# Side-chain substitutions in a minibinder against CcmA

The target is the cell shape determination protein CcmA from Bacillaceae.

Target sequence: MQIISGNKKEDLLIEKDALVIGSVEGDIKVLSGAKLHLTAKLIGNLHLSRHSIVSIQNNIIGNIYDSGATIEIVSGELHGEIIR

Starting binder sequence: SEGEFEAAINALLERLANGDEDAVVLAIVLILSYAQKVAKTTSSKAVKKRAKKVAKKYMKKAVALIKKNGLVPPDYVSMTDSDIDWVLDSTMN

Predicted starting complex, target first:
Amino acid sequence: MQIISGNKKEDLLIEKDALVIGSVEGDIKVLSGAKLHLTAKLIGNLHLSRHSIVSIQNNIIGNIYDSGATIEIVSGELHGEIIR
Amino acid sequence: SEGEFEAAINALLERLANGDEDAVVLAIVLILSYAQKVAKTTSSKAVKKRAKKVAKKYMKKAVALIKKNGLVPPDYVSMTDSDIDWVLDSTMN
Repeated sequence: MQIISGNKKEDLLIEKDALVIGSVEGDIKVLSGAKLHLTAKLIGNLHLSRHSIVSIQNNIIGNIYDSGATIEIVSGELHGEIIR
Repeated sequence: SEGEFEAAINALLERLANGDEDAVVLAIVLILSYAQKVAKTTSSKAVKKRAKKVAKKYMKKAVALIKKNGLVPPDYVSMTDSDIDWVLDSTMN
């Protein structure tokens, strides 16, 4: 498992199970078979591949592009749409 | 409550001390969720400051156990005292 922490101002590619902490200003793409624990605030879009899993714990200011993922919103608000 | 949080996080810290990789995400998420919940349920600066202090205490313990047991890549070990403060402040606004 990977842990990504800090104030990231870049796009993130999640190829394997990951925990993202802090904040992200950029887009996040989650590849198939990866599980993302997103505790960071996201200012950007979340792109979810088929058979990916995301657990959301903070605000997302952007859209979720869902290509067949499992999405669990534990807390936080989505300020955008889920586009399938 | 703070008491329920402490009971739950201490159980996860014990799992971390035993090298249980599955407890890593659970512990960090629980600590951040506690801080976020308190910040959302009160406007009291004193209550928020105490919640941050409690959350920081347990985050430091969790980080130390994760590092000691080699449960994450080395880049996690750069999470300093000020990094924990920043993460908690960001979570609590």

All structures and effects on binding described here are computational predictions, not measurements.

## Helix 2, helix 4 and the loop before helix 4

The first mutant combines Q36R in binder helix 2 with S90L in helix 4, and is predicted to bind more weakly than the starting design. Originally, Q36 hydrogen-bonds to target S75 and the backbone of Q57, while S90 only grazes target G22. The model cannot place the mutant reliably, so no new contacts explain the loss. The starting design remains the running best.

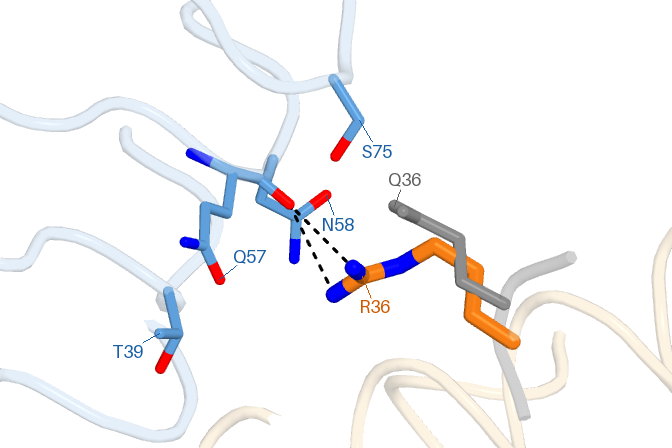
Binder Q36R is shown near target T39, Q57, N58 and S75, with the old side chain gray, the new one orange and target residues blue. The close-ups each come from a single predicted structure, whose polar contacts are dashed; the text counts only contacts that most of the models share.

V29T in helix 2, paired with Y76N in the loop, is predicted to improve binding greatly. Both valine and threonine merely brush target T39 and Q57. Where Y76 rests against target I3, N76 contacts Q2, hydrogen-bonds to the M1 backbone and pairs its own backbone with that of I3. Binder S78 adds backbone bonds to target I3 and S5, although Q36 loses its hydrogen bonds. This strand-like pairing may explain the gain, but neither substitution is tested alone. Both enter the running best.

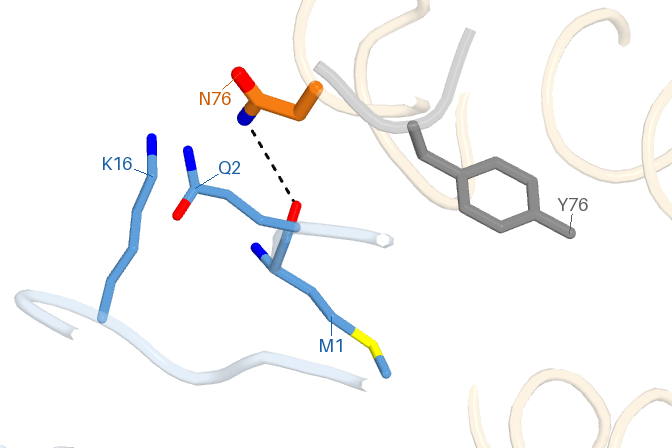
Binder Y76N is shown with target M1, Q2 and K16, the old binder superimposed on the new pose.

On this background, Q36R and S90L are predicted to weaken binding severely. Neither Q36 nor S90 touches the target consistently in the running best, and the mutant has no dependable bound structure. The larger side chains may be hard to accommodate, but contacts cannot confirm this. The pair is discarded.

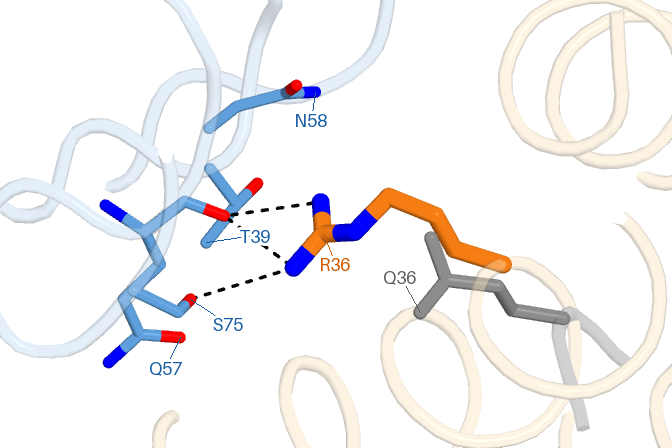
Binder Q36R appears beside target T39, Q57, N58 and S75.

Combining Q36R with V25A in helix 2 and D75E in the loop makes the design far less likely to bind, by the model. Of the original residues, only V25 has a steady partner, target H37. Alanine could reduce that packing, but the mutant's placement is uncertain and the cause unresolved. None is kept.

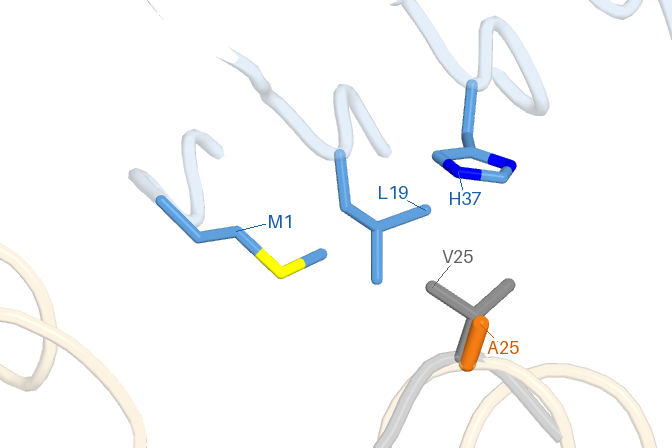
Binder V25A is shown with target M1, L19 and H37, the mutant superimposed on the earlier design's pose.

V25A together with W86E in helix 4 comes out far behind in the prediction and is rejected. A25 still reaches target H37 and also meets M1. The broad ring of W86 covers target G6 and N7, whereas E86 contacts and hydrogen-bonds to N7 alone. Binder N76 also loses its bonds to the target backbone. The new polar contacts, including one from S90 to the backbone of target G22, apparently fail to compensate.

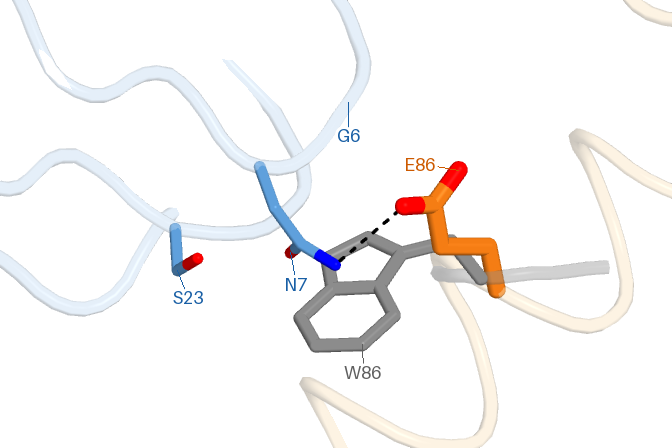
Binder W86E is drawn with target G6, N7 and S23.

The mutant carrying Q36R, W86E and S90L is predicted to bind more tightly and becomes the running best. Previously unengaged positions now reach the target: R36 hydrogen-bonds to N58 and N59, and L90 lies across G6, N7, G22 and S23. E86 largely vacates the tryptophan's site. Binder S33 gains a hydrogen bond to target Q57, while the loop loses its backbone pairing with I3.

Only W86E separates this mutant from the preceding Q36R and S90L pair, so it is beneficial in this context. A plausible inference is that W86 and L90 compete for one patch, where glycines leave the target backbone accessible to a single bulky group.

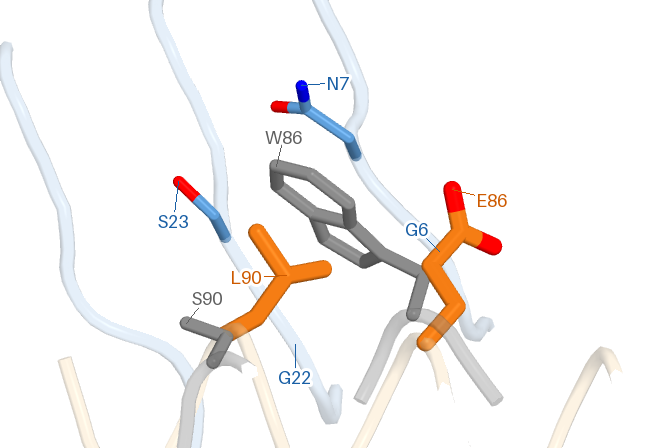
Binder W86E and S90L are shown with target G6, N7, G22 and S23.

## The target-facing side of helix 2

V25L, S33V and R36V, all in helix 2, are predicted to impair binding severely and are dropped. Valine side chains cannot reproduce the hydrogen bonds from S33 to target Q57 or from R36 to target N58 and N59. Leucine also adds bulk where V25 meets target M1 and H37. These remain chemical expectations, since the model finds no reliable arrangement for the complex.

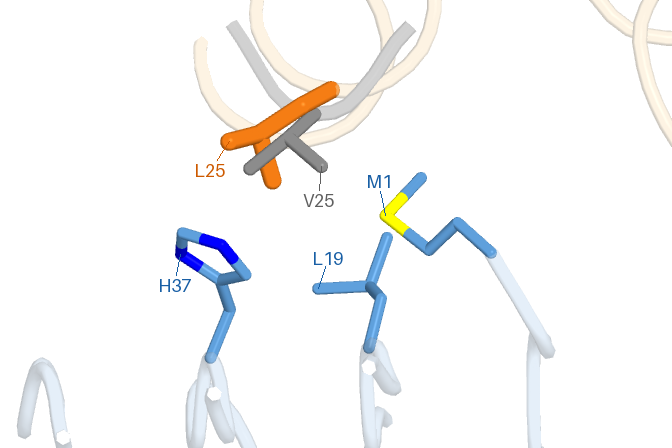
Binder V25L appears with target M1, L19 and H37.

With T29H and the reversion R36Q, the design is predicted to bind much more weakly. T29 simply rests against target Q57, while H29 contacts H37 and hydrogen-bonds to T39 and Q57. However, Q36 hardly reaches target Q57 and N58, and the arginine's hydrogen bonds disappear, as do those of binder S33 and N76. Richer contacts at one position seem not to offset losses elsewhere, and the running best stands.

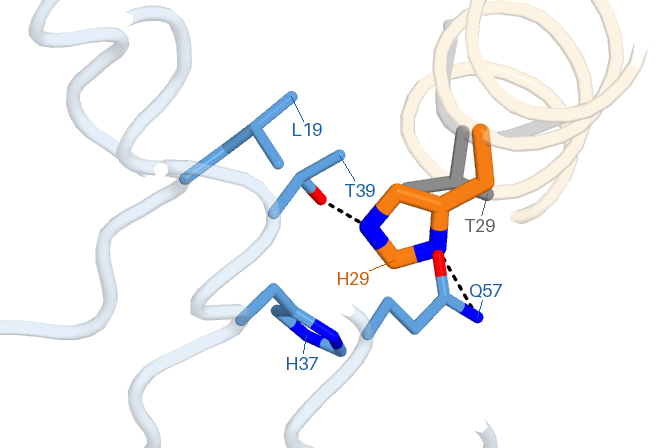
Binder T29H is drawn among target L19, H37, T39 and Q57.

Pairing T29H with L32M, a helical turn away, is predicted to weaken binding, and neither is retained. H29 adds a hydrogen bond to target Q57, and M32 preserves the leucine's contacts with target I21 and T39. Binder M79 loses target I21, and S33 again loses Q57. Both histidine mutants suggest that H29 takes over this partner at the serine's expense.

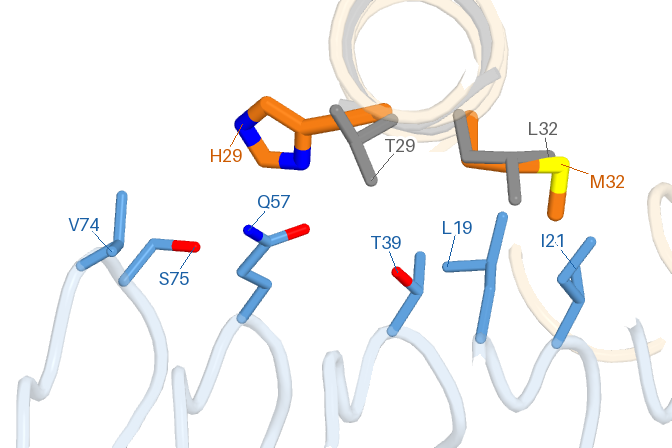
Binder T29H and L32M are shown with target residues including L19, I21, T39 and Q57.

The helix 2 pair I28T and R36A comes out far behind in the prediction. I28 spans the hydrophobic target residues L19 and I21, but the smaller, more polar threonine reaches only L19. Alanine loses the arginine's hold on target N58 and N59, and binder S33 and N76 also lose hydrogen bonds. Reduced packing and reduced hydrogen bonding may both contribute. The mutant is set aside.

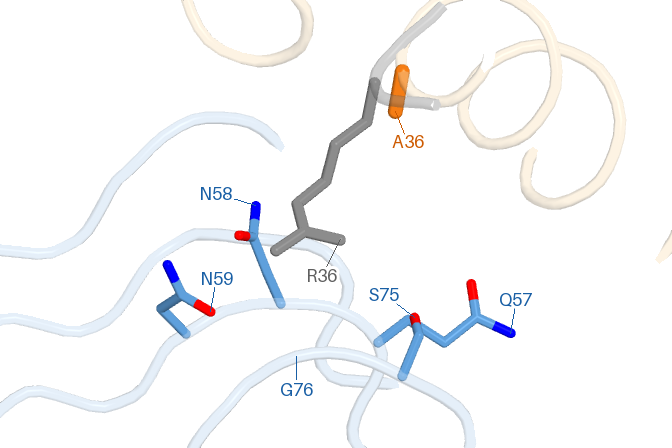
Binder R36A appears with target Q57, N58, N59, S75 and G76.

## Contacts around the target's N-terminus and asparagine loop

A8K in helix 1 and V72L in the loop are together predicted to strengthen binding, and both join the running best. Position 8 has no persistent target contact before or after. V72 touches target I3, whereas the longer leucine bridges M1 and I3. Broader hydrophobic packing is the likelier explanation, although an indirect contribution from K8 cannot be excluded.

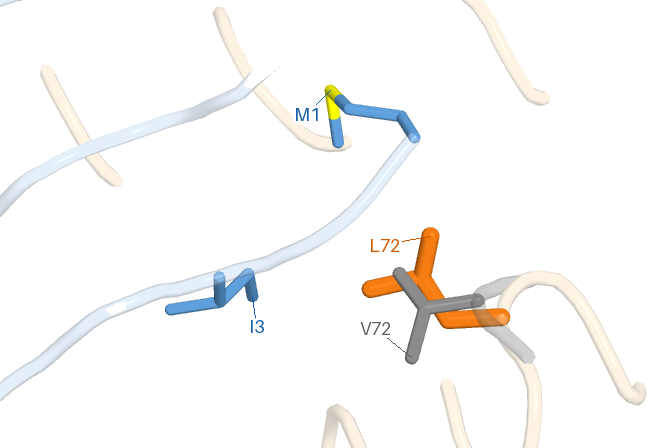
Binder V72L is shown beside target M1 and I3.

V25A with K53R in helix 3 leaves predicted binding about the same, so the running best is unchanged. Alanine keeps the valine's contacts with target M1 and H37, binder T29 gains a hydrogen bond to target T39, and neither residue at 53 engages the target. This tolerance suggests that the earlier V25A mutants suffer from their accompanying substitutions, though their background differs.

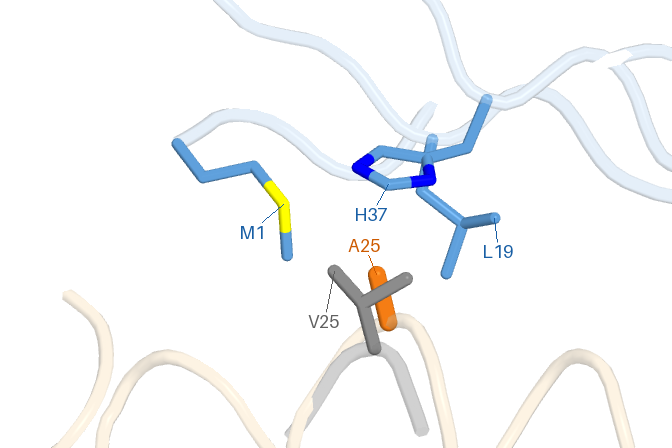
Binder V25A is drawn with target M1, L19 and H37.

A mutant with R36F, L72V and L90I is much less likely to bind, by the model, and is not adopted. F36 lies against target N58, N59 and G76 but cannot supply the arginine's hydrogen bonds. V72 gives up target M1, and isoleucine, which branches closer to the backbone than leucine, misses target G6. Each substitution removes an interaction, so their shares of the loss cannot be separated.

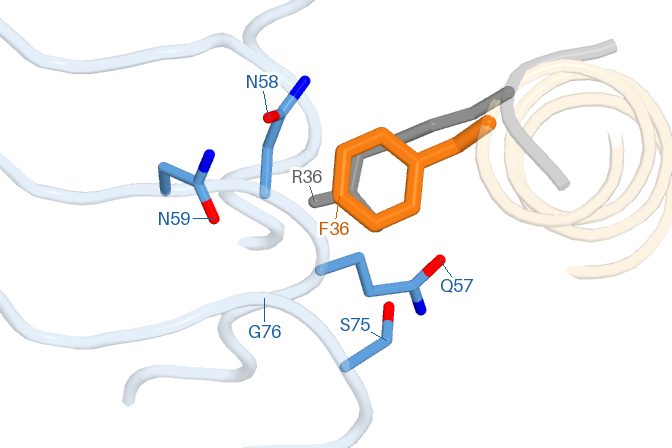
Binder R36F is shown with target Q57, N58, N59, S75 and G76.

V25L and I28F in helix 2, combined with N76R in the loop, are predicted to impair binding greatly. L25 adds target L19 to its contacts, and F28 adds I3. R76, however, loses the asparagine's bond to the target M1 backbone and brings a positive charge near target K16. Binder L32 and S33 lose target T39 and Q57, respectively. Charge repulsion and a helix displaced by extra bulk are both plausible causes. The running best is retained.

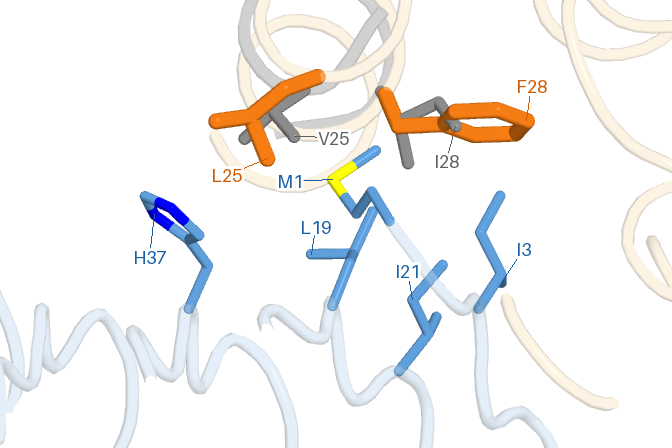
Binder V25L and I28F appear with target M1, I3, L19, I21 and H37.

## The target's glycine patch and neighbouring I21

V25I in helix 2 with L90G in helix 4 is predicted to bind far more weakly and is discarded. Isoleucine keeps the valine's partners, target M1 and H37. Glycine, lacking a side chain, retains only a glancing contact with N7 from the target patch of G6, N7, G22 and S23. Uncovering this surface is the probable cost, although binder S33 also loses its hydrogen bond.

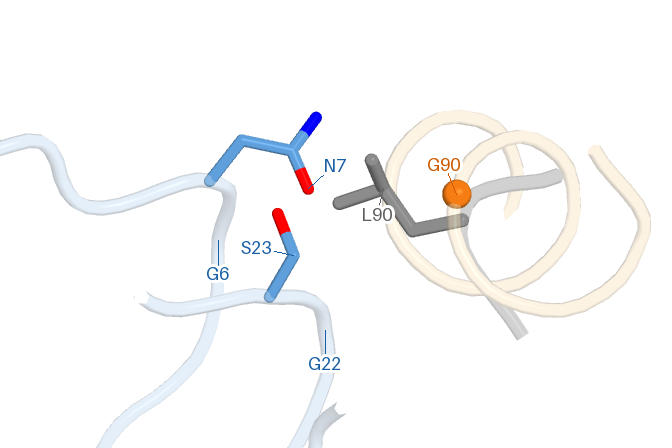
Binder L90G is drawn with target G6, N7, G22 and S23.

N76D with the reversion L90S comes out behind in the prediction. D76 exchanges the bond to the target M1 backbone for backbone pairing with I3 and a salt bridge to K16. S90 hydrogen-bonds to target N7 and touches G22, but relinquishes G6 and S23. The added polar interactions may only partly repay the lost leucine packing. Neither substitution is carried forward.

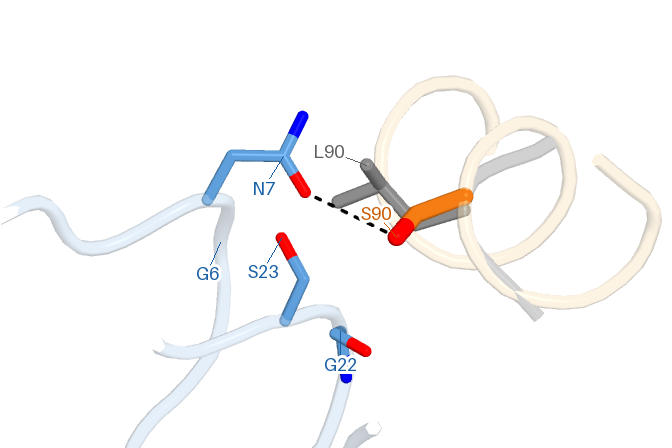
Binder L90S is shown with target G6, N7, G22 and S23.

L32Y in helix 2, L72F in the loop and L90S in helix 4 are predicted to weaken binding sharply and are rejected. The original leucines cover target I21 and T39, M1 and I3, and the glycine patch, respectively. Aromatic rings might crowd their sites while serine underfills its own, but no trustworthy bound structure is available to test this.

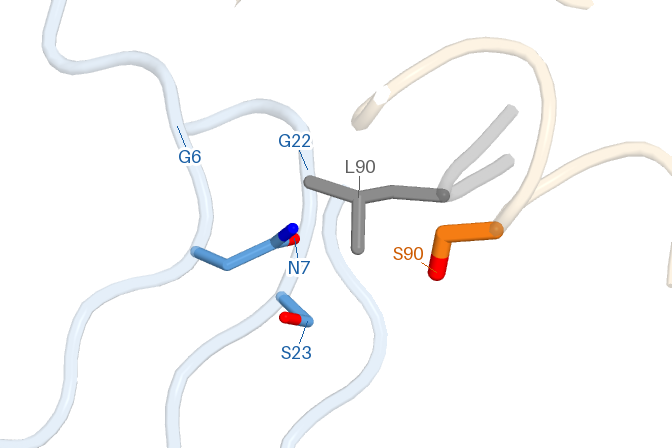
Binder L90S appears beside target G6, N7, G22 and S23.

L32S in helix 2 with M79D in the loop is far less likely to bind, by the model. L32 and M79 both sit against target I21, and L32 also meets T39. Serine scarcely reaches either residue, and aspartate makes no lasting target contact. The loss probably reflects the removal of hydrophobic cover from I21, and the running best stands.

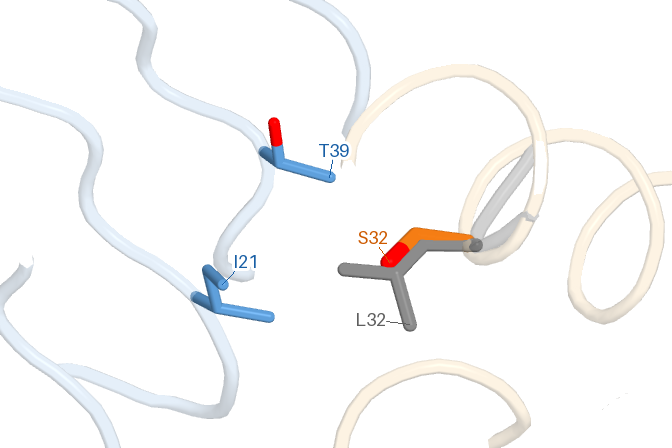
Binder L32S is drawn with target I21 and T39.

## The interface as a whole

The best design overall carries A8K, V29T, Q36R, V72L, Y76N, W86E and S90L, and is predicted to bind far more tightly than the starting design.

Final binder sequence: SEGEFEAKINALLERLANGDEDAVVLAITLILSYARKVAKTTSSKAVKKRAKKVAKKYMKKAVALIKKNGLLPPDNVSMTDSDIDEVLDLTMN

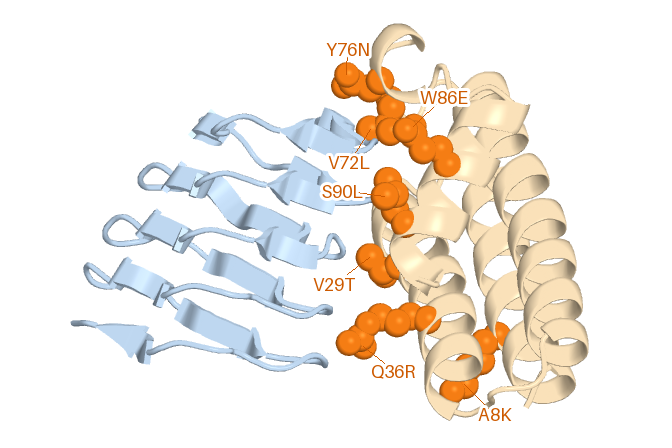
The final complex is shown with the target pale blue, the binder pale orange and side chains that differ from the start as orange spheres.

The predictions favor aliphatic cover over the target's hydrophobic residues: binder I28 on L19, binder L32, M79 and V87 around I21, and binder L72 across M1 and I3. Position 25, beside target M1 and H37, accepts valine or alanine. The patch formed by target G6, N7, G22 and S23 is best served by leucine at 90, with glutamate replacing the tryptophan at 86.

Around this packing, the predictions favor well-placed hydrogen bonds: a long donor, arginine, at 36 for target N58 and N59, a small hydroxyl at 33 for target Q57, and asparagine at 76 for the target M1 backbone. They disfavor small polar residues at 28, 32 and 79, histidine at 29, short or nonpolar residues at 36, glycine or serine at 90, and positive charge near target K16. Because these substitutions are tested in combination, each preference is an inference that may depend on its neighbours.